# Reshaping an antibody interface with the BAZ1A bromodomain

The starting design was an antibody Fv modelled against the loops and adjoining helices of the BAZ1A bromodomain (UniProt Q9NRL2).

Target sequence: GGVHELSAFEQLVVELVRHDDSWPFLKLVSKIQVPDYYDIIKKPIALNIIREKVNKCEYKLASEFIDDIELMFSNCFEYNPRNTSEAKAGTRLQAFFHIQAQKL

Starting design: VH: QVQLVESGGGVVQPGRSLRLSCAASGFTFSSYAMHWVRQAPGKGLEWVAVISYEGSDKYSVDSVKGRFTISRDNSKNTLFLQMNSLRAEDTAVYYCARIPYFSRGTYFDPWGQGTTVTVSS VL: QSVLTQPPSVSAAPGQKVTISCSGSSSNIGNEYVSWYQQLPGTAPKLLIYENNKRPSGIPDRFSGSKSGTSTTLGITGLQTGDEADYYCATWDDSLSGYVFGGGTKLTVL

Modelled complex:
């Protein structure tokens, strides 16, 4: 629990942000850029928001943190067809996340 | 074959109004956000406005906000631009363009051939 | 002034190679897909490159795109007189919440 777990969450988020395939996930999707996104995705989330929640100690359990990260990927796969660059980036970043999450 | 055909351009005096139309064919019009892009004589391209596939969300650049209104009629596969309080700097060729749904809207394909609006006294 | 900076013109002989640069910032090219458009004289723009380096069907492989940091480059090899046109880079700009185009580059062949 506690401080050690929060430090691990921060380190993992930093690793995700630094990954080459993080570009679709850094910030929330713009409604102006993608007008139909929020008609399809009901629980939007992005790495900058997850990082803010870590910094504000809003995650009580590791499972809550993992659930937000997995929601981020699930949203990507729901909105984007599998052959798109966004979905391919999501697949690679999720695989990286699963490896890093073993350290939790 | 995917086509976009603009119409409604003309020569008008400053302060007047024009309504542009863009007829779409060869794709499911109601599945795509649609855009207007303009090009002043001898100048580059400038994005003007976008409308969501259902028509519920509309955005335009600050220079035309409050004067231009983008709209669509999905039953007629037609995009519109209502241009009010026209100014000399609105003189341009106006293109309609589509952004493919599956990309985060970073490119325009196809483009119409354009319709010319000239605002002069 | 354009948000995206392109050289105003470039030129080369038939059969030669040119590159056209496009410089932006982290609010646009740095974090967004780039596209390139060809505008032949008196015609509408046509998509040449999407998603930084992909070609749509019908665009020959002598047209290429690349992106590094906040800059992108259009490459054209085996120049033909029919390539004489204006070329525009484009992308989304997060800080302006809108699409931005470069100022355009006029390519002269010969």
């Amino acid at each position: 629990g506690g401080v050690h777990e929060l430090s691990a969450f921060e380190q993992l988020v930093v690793e995700l942000v630094r990954h080459d395939d993080s570009w679709p996930f850094l910030k929330l999707v713009s409604k102006i850029q993608v007008p139909d996104y929020y008609d399809i995705i009901k629980k939007p989330i992005a790495l900058n928001i997850i990082r803010e929640k870590v910094n504000k100690c809003e995650y009580k359990l590791a499972s809550e943190f993992i659930d937000d990260i997995e929601l981020m990927f699930s949203n990507c796969f729901e909105y984007n067809p599998r052959n798109t660059s966004e979905a391919k980036a999501g697949t690679r970043l999720q695989a990286f996340f699963h490896i890093q999450a073993q350290k939790l | 074959q995917v086509q976009l055909v603009e119409s409604g351009g003309g020569v008008v005096q400053p302060g007047r109004s024009l309504r542009l139309s863009c007829a779409a064919s060869g794709f499911t019009f109601s599945s795509y956000a649609m855009h207007w892009v303009r090009q002043a004589p001898g100048k580059g391209l400038e994005w003007v406005a976008v409308i969501s596939y259902e028509g519920s969300d509309k955005y335009s650049v600050d220079s035309v906000k409050g004067r231009f209104t983008i709209s669509r009629d999905n039953s007629k596969n037609t995009l519109f631009l209502q241009m009010n309080s026209l100014r000399a700097e609105d003189t341009a060729v106006y293109y309609c363009a589509r952004i493919p749904y599956f990309s985060r809207g970073t490119y325009f394909d196809p483009w119409g051939q354009g319709t010319t609006v000239t605002v002069s006294s | 002034q354009s948000v995206l900076t392109q050289p105003p013109s470039v030129s080369a002989a038939p059969g030669q190679k040119v590159t056209i640069s496009c410089s932006g910032s982290s609010s646009n090219i740095g974090n967004e897909y780039v596209s390139w458009y060809q505008q032949l004289p008196g015609t509408a723009p046509k998509l040449l490159i999407y998603e930084n380096n992909k070609r749509p069907s019908g665009i020959p492989d002598r047209f290429s795109g690349s992106k590094s940091g906040t800059s992108t480059t259009l490459g054209i090899t085996g120049l033909q007189t029919g390539d004489e046109a204006d070329y525009y880079c484009a992308t989304w700009d997060d800080s302006l919440s809108g699409y931005v185009f470069g100022g355009g580059t006029k390519l002269t062949v010969l």

All structures and binding outcomes here were computed, and none was measured. Numbering is sequential along each chain rather than by an antibody scheme. Antibody residues are marked VH or VL, and unmarked residues belong to the target.

VH Ala33, VH Ser52 and VH Tyr53 lay against Pro35 and Asp36, while VL Trp92 covered Ser30, Ile32 and Gln33. In CDR-H3, VH Phe102 rested on Pro81, and VH Arg104 made backbone hydrogen bonds to Gln33 and Glu86. Salt bridges joined VH Asp57 to Lys31 and VL Asp94 to Lys27. Each variant was built on and compared with the reference, the best design up to that point.

## The tip of CDR-H3 and its surroundings

The first variant changed VH phenylalanine 102 to tyrosine and VL asparagine 31 to tyrosine, and was predicted to be neutral. VL Tyr31 settled against Leu26, previously only grazed, but VH Tyr102 gave up the packing on Pro81 and VH Arg104 lost its bond to Glu86. Gain and loss may have cancelled, and the reference stayed.

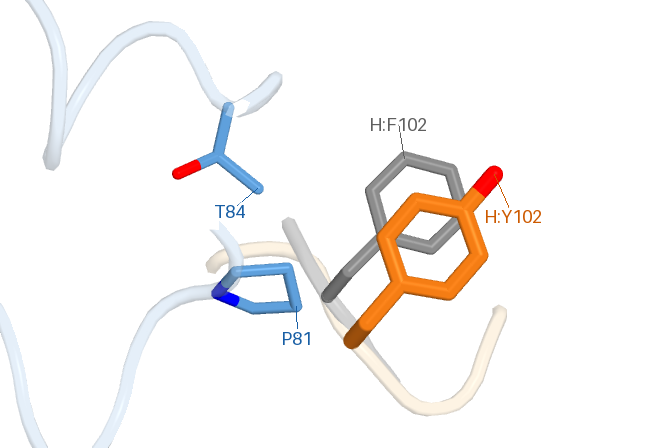
VH phenylalanine 102 to tyrosine beside Pro81 and Thr84, with the old side chain gray, the new one orange and target residues blue. Here and below, any dashes link polar atoms that lie close in one sampled model; the discussion ignores those that don't recur across predictions.

Pairing VH phenylalanine 102 to tyrosine with VL glutamate 51 to tyrosine was predicted to diminish binding. VL Glu51 had hydrogen-bonded to Ser85, whereas its replacement found no stable partner. That loss plausibly mattered, although contacts with Pro81 and Glu86 also receded.

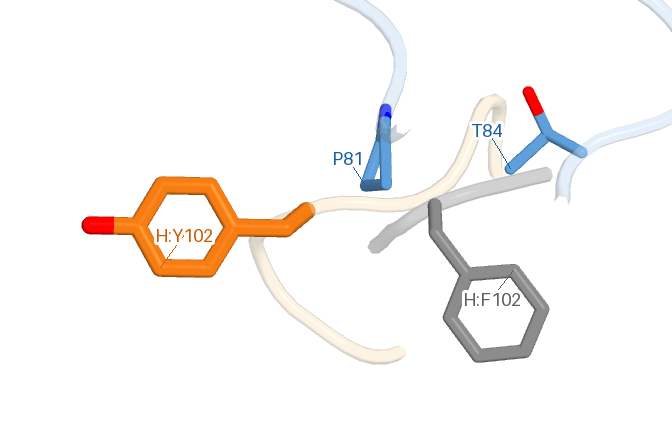
VH phenylalanine 102 to tyrosine, with Pro81 and Thr84.

A variant combining VH phenylalanine 102 to tyrosine with VH arginine 104 to leucine was slightly inferior by the score. Packing on Pro81 survived. The leucine kept the backbone bond to Gln33 but left Val34, and it leaned on Glu86 without bonding to it.

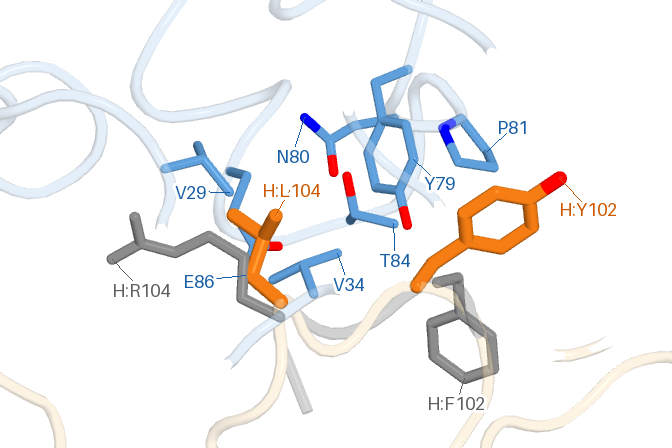
VH arginine 104 to leucine and VH phenylalanine 102 to tyrosine, near Val34, Pro81 and Glu86.

VH phenylalanine 102 to tyrosine together with VH arginine 104 to methionine was predicted to boost binding. The tyrosine still met Pro81, while the methionine traded the backbone bonds for packing against Val29, Tyr37, Tyr79 and Glu86. Only this residue differed from the preceding variant, suggesting that a flexible, unbranched chain reached surfaces that leucine could not. Both replacements entered the reference.

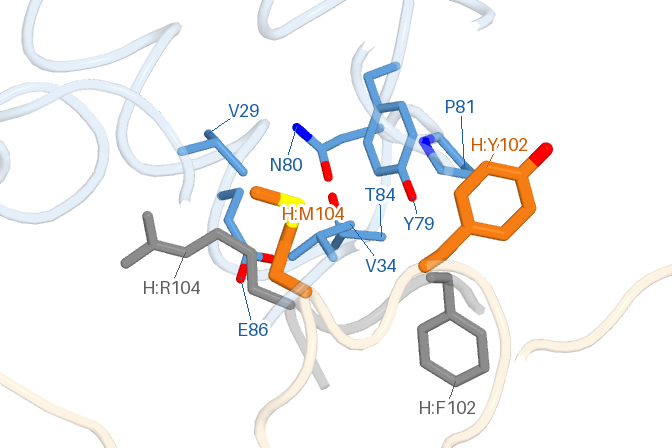
VH arginine 104 to methionine and VH phenylalanine 102 to tyrosine, near Val29, Tyr79, Pro81 and Glu86.

Changing VH methionine 104 to serine and VL serine 97 to aspartate was predicted to be harmful. VL Asp97 gained a hydrogen bond to Ser30, but VH Ser104 offered only a backbone bond to Glu86, probably being too short to reproduce the methionine's packing. The salt bridge to Lys31 also disappeared.

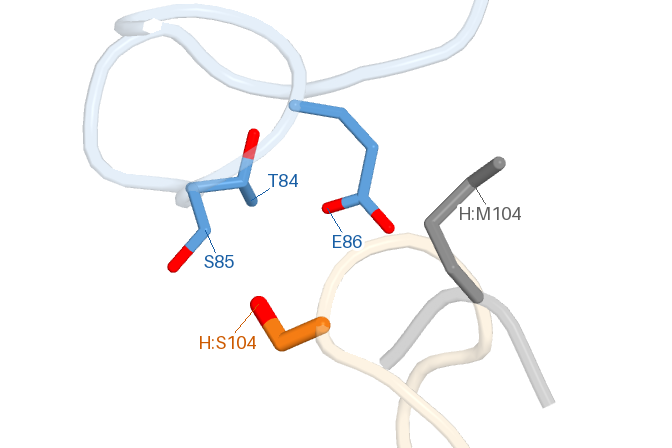
VH methionine 104 to serine near Thr84, Ser85 and Glu86, with the old binder superimposed on the new pose.

The combination of VH isoleucine 99 to tyrosine and VH methionine 104 to arginine was predicted to be deleterious. VH Tyr99 added a hydrogen bond to the Gln33 backbone, but the arginine retained only Glu86 of the methionine's partners, and VH Tyr53 lost its backbone bond to Asp36.

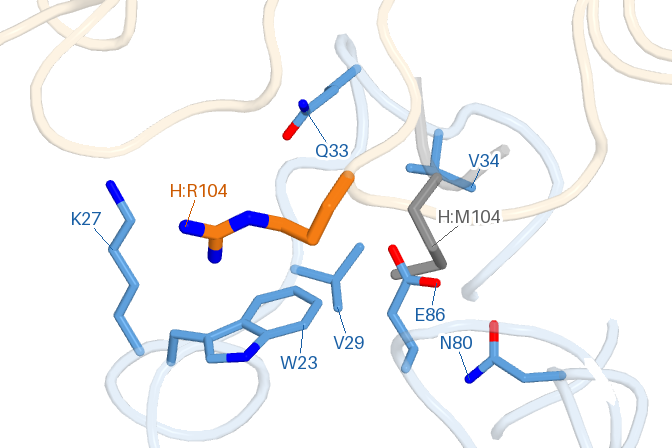
VH methionine 104 to arginine, with Val29, Gln33 and Glu86.

When VH methionine 104 to arginine accompanied VH glutamate 54 to lysine, predicted binding was essentially unchanged. The lysine merely brushed Asp39, while the arginine made backbone bonds to Gln33 and Glu86, perhaps offsetting lost packing. Arginine could thus be tolerated, which cast suspicion on VH Tyr99 in the preceding variant. The reference retained methionine.

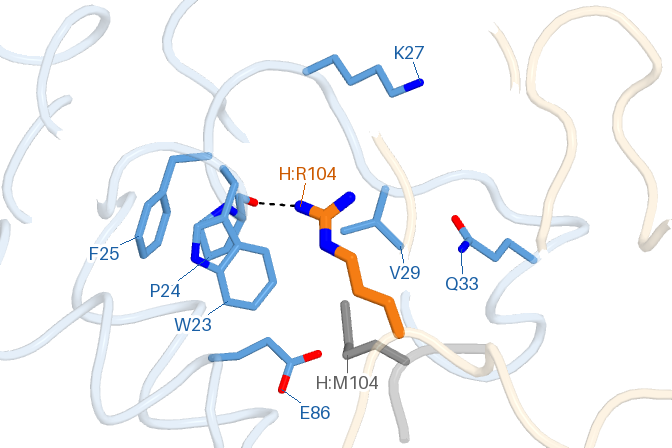
VH methionine 104 to arginine, with Trp23, Gln33 and Glu86.

## The rim and the flanks of CDR-H3

Three replacements, VH serine 56 to lysine, VL glutamate 32 to histidine and VL tyrosine 33 to phenylalanine, were together predicted to be beneficial. VH Lys56 formed a salt bridge with Asp39, where the short serine had made no lasting contact. VL His32 gave up the reference glutamate's bridge to Lys27, and VL Phe33 preserved the packing on Trp23. VH Ser103 also engaged Tyr79 and Asn80 as VH Met104 shifted toward Trp23. All three were kept, although their contributions could not be separated.

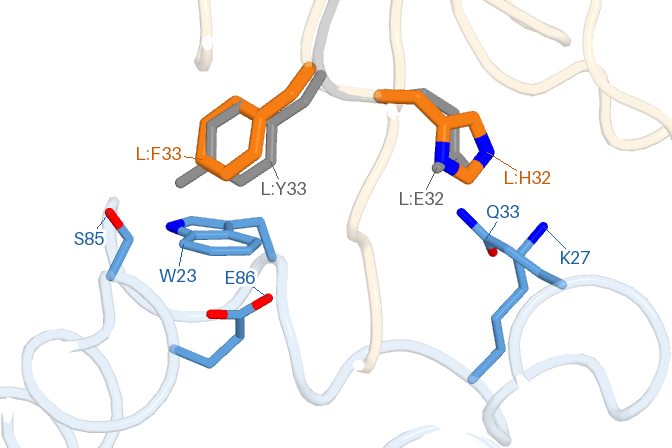
VL tyrosine 33 to phenylalanine and VL glutamate 32 to histidine, near Trp23, Lys27 and Gln33.

A variant with VH tyrosine 101 to serine and VH glycine 105 to alanine was superior by the score and became the reference. The tyrosine's packing, by then on Pro81, gave way to a glancing contact with Tyr79, and the alanine kept the glycine's backbone bond to Gln33. These contacts did not explain the gain, though alanine may have steadied the loop.

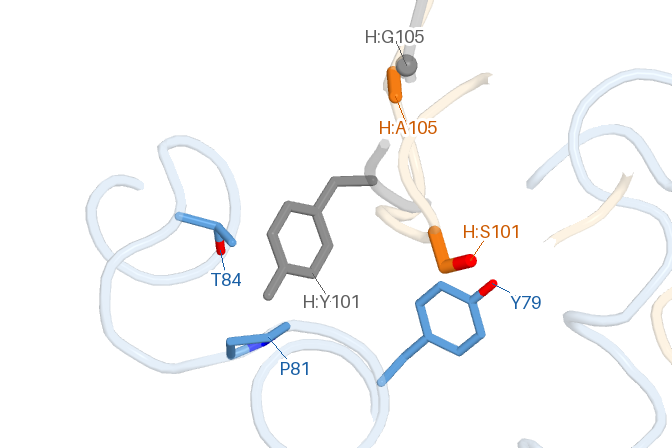
VH tyrosine 101 to serine and VH glycine 105 to alanine, with Tyr79, Pro81 and Thr84.

## The bases of the binding loops

On its own, VH isoleucine 99 to lysine was predicted to diminish binding greatly. The isoleucine had no persistent target contact, and the lysine scarcely reached Gln33. Although CDR-H3 gained contacts, VH Ala33 and VH Val50 both came away from Pro35. A charge at the loop's base may have disturbed the antibody's own packing.

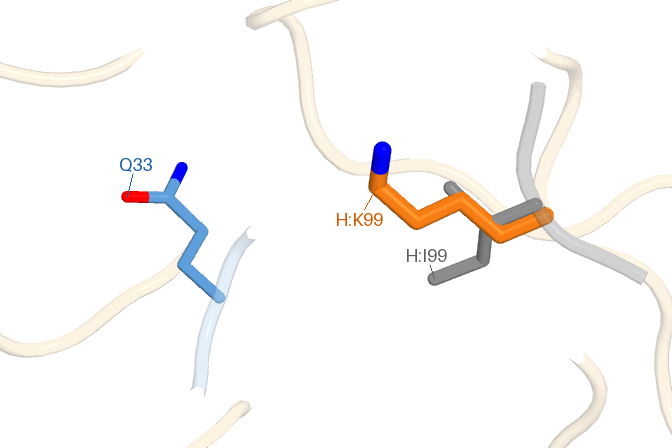
VH isoleucine 99 to lysine, with Gln33.

VH alanine 33 to arginine with VL glutamate 51 to tyrosine was predicted to be severely deleterious. The original residues had contacted Pro35 and Ser85, respectively, but the variant could not be placed reliably on the target. Crowding of Pro35 by the long arginine was therefore only a possible explanation.

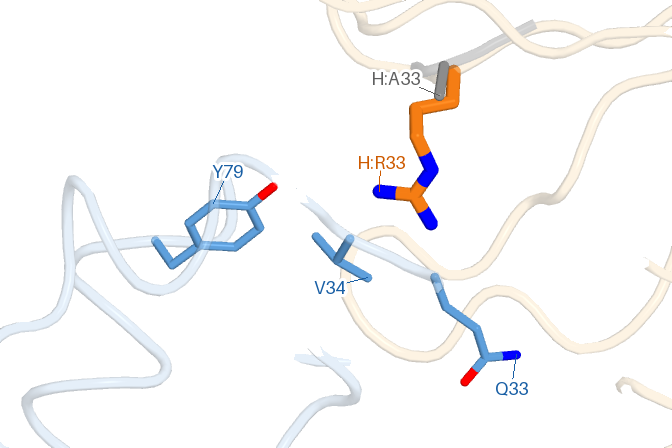
VH alanine 33 to arginine near Gln33, Val34 and Tyr79, with the old binder superimposed on the new pose.

The replacement of VL serine 35 to alanine was predicted to be harmless, but was not adopted. Neither side chain engaged the target. A hydrogen bond from VH Tyr53 to Tyr79 vanished, apparently at little cost.

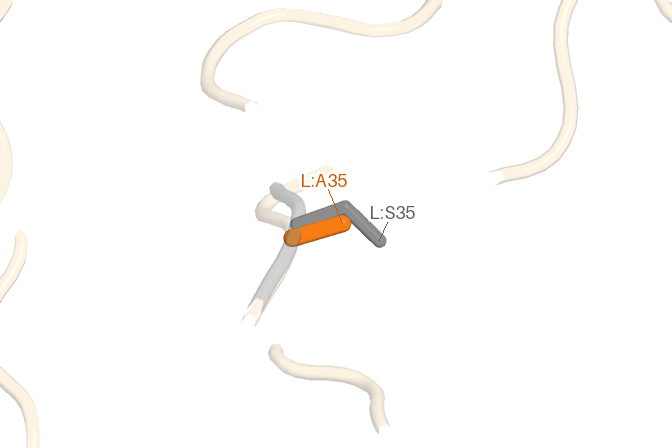
VL serine 35 to alanine, with no target residue near enough to draw.

## CDR-H3 between Trp23 and Asn80

Changing VH methionine 104 to arginine alongside VL glycine 98 to alanine was predicted to be helpful. The arginine preserved the methionine's contacts with Trp23, Pro24 and Glu86, added Val29, and hydrogen-bonded to the backbone of Pro24 and Lys27. Its long stem and polar tip seemed to suit a nonpolar surface edged by carbonyls. VL Ala98 made no stable contact, but neighbouring VL Tyr99 gained packing on Gln33, so either replacement could have contributed. Both were carried forward.

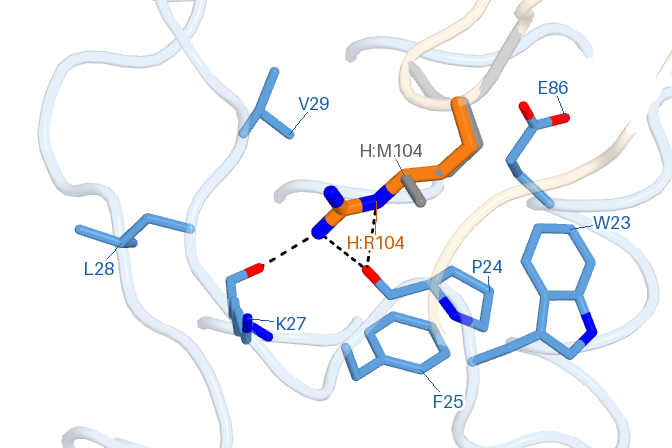
VH methionine 104 to arginine, with Trp23, Pro24, Lys27, Val29 and Glu86.

The variant with VH serine 103 to tyrosine and VL tryptophan 92 to leucine was far inferior by the score. The tyrosine touched a broad surface, including Pro24, Val34 and Glu86, but sacrificed the serine's hydrogen bonds to Asn80. The leucine lost the tryptophan's hold on Ile32, and CDR-H2 lost contacts with Asp36 and Lys31. Added bulk may have displaced the antibody, though neither replacement was tested alone.

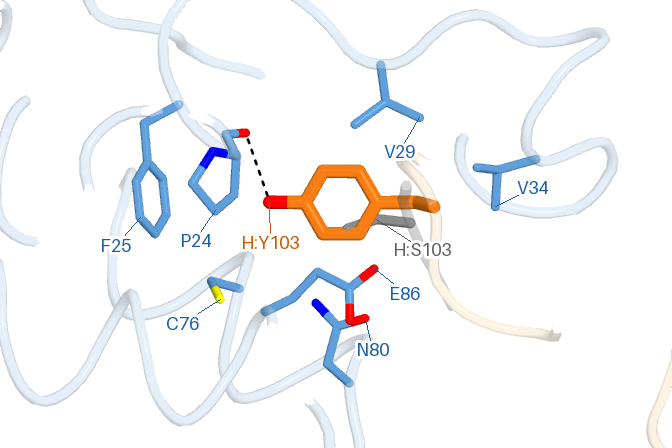
VH serine 103 to tyrosine, with Pro24, Val34, Asn80 and Glu86.

VH tyrosine 102 to glutamine was predicted to be harmful. A backbone bond to Tyr79 replaced the ring's packing on Pro81 and Thr84, and the salt bridge to Asp39 was lost. A flat aromatic face probably suited the proline better than a flexible amide did.

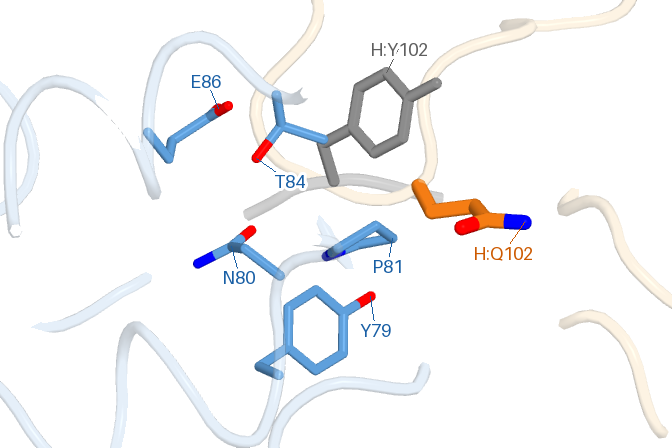
VH tyrosine 102 to glutamine, with Tyr79, Pro81 and Thr84.

## The whole interface

The best design was the variant that restored VH Arg104 alongside VL Ala98, and it was far superior to the start by the score. It also carried VH Lys56, VH Ser101, VH Tyr102, VH Ala105, VL His32 and VL Phe33.

Final design: VH: QVQLVESGGGVVQPGRSLRLSCAASGFTFSSYAMHWVRQAPGKGLEWVAVISYEGKDKYSVDSVKGRFTISRDNSKNTLFLQMNSLRAEDTAVYYCARIPSYSRATYFDPWGQGTTVTVSS VL: QSVLTQPPSVSAAPGQKVTISCSGSSSNIGNHFVSWYQQLPGTAPKLLIYENNKRPSGIPDRFSGSKSGTSTTLGITGLQTGDEADYYCATWDDSLSAYVFGGGTKLTVL

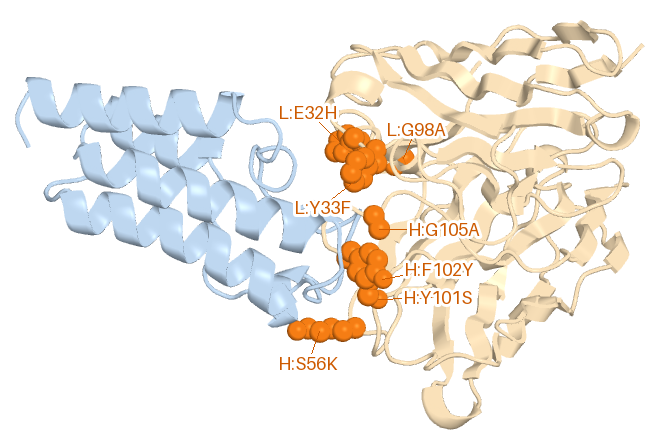
The final complex, with the target pale blue, the binder pale orange and side chains that differ from the start as orange spheres.

The predictions favored a CDR-H3 with an aromatic ring at VH 102 against Pro81, a small hydrogen-bonding residue at VH 103 beside Asn80, and a long, flexible chain at VH 104. There, methionine or arginine served depending on context, while variants with leucine or serine fell short. Around this loop, the favored design kept small VH Ala33 against Pro35, aromatic rings at VL 33 and VL 92 against Trp23 and Ile32, and VL Glu51 bonded to Ser85. VH Lys56, VH Asp57 and VL Asp94 complemented the charges of Asp39, Lys31 and Lys27.

The clearest things to avoid were lysine in place of nonpolar VH Ile99 and glutamine at VH 102. Paired replacements also argued, less directly, against bulk at VH 33 or VH 103, tyrosine at VH 99 or VL 51, and a smaller residue at VL 92.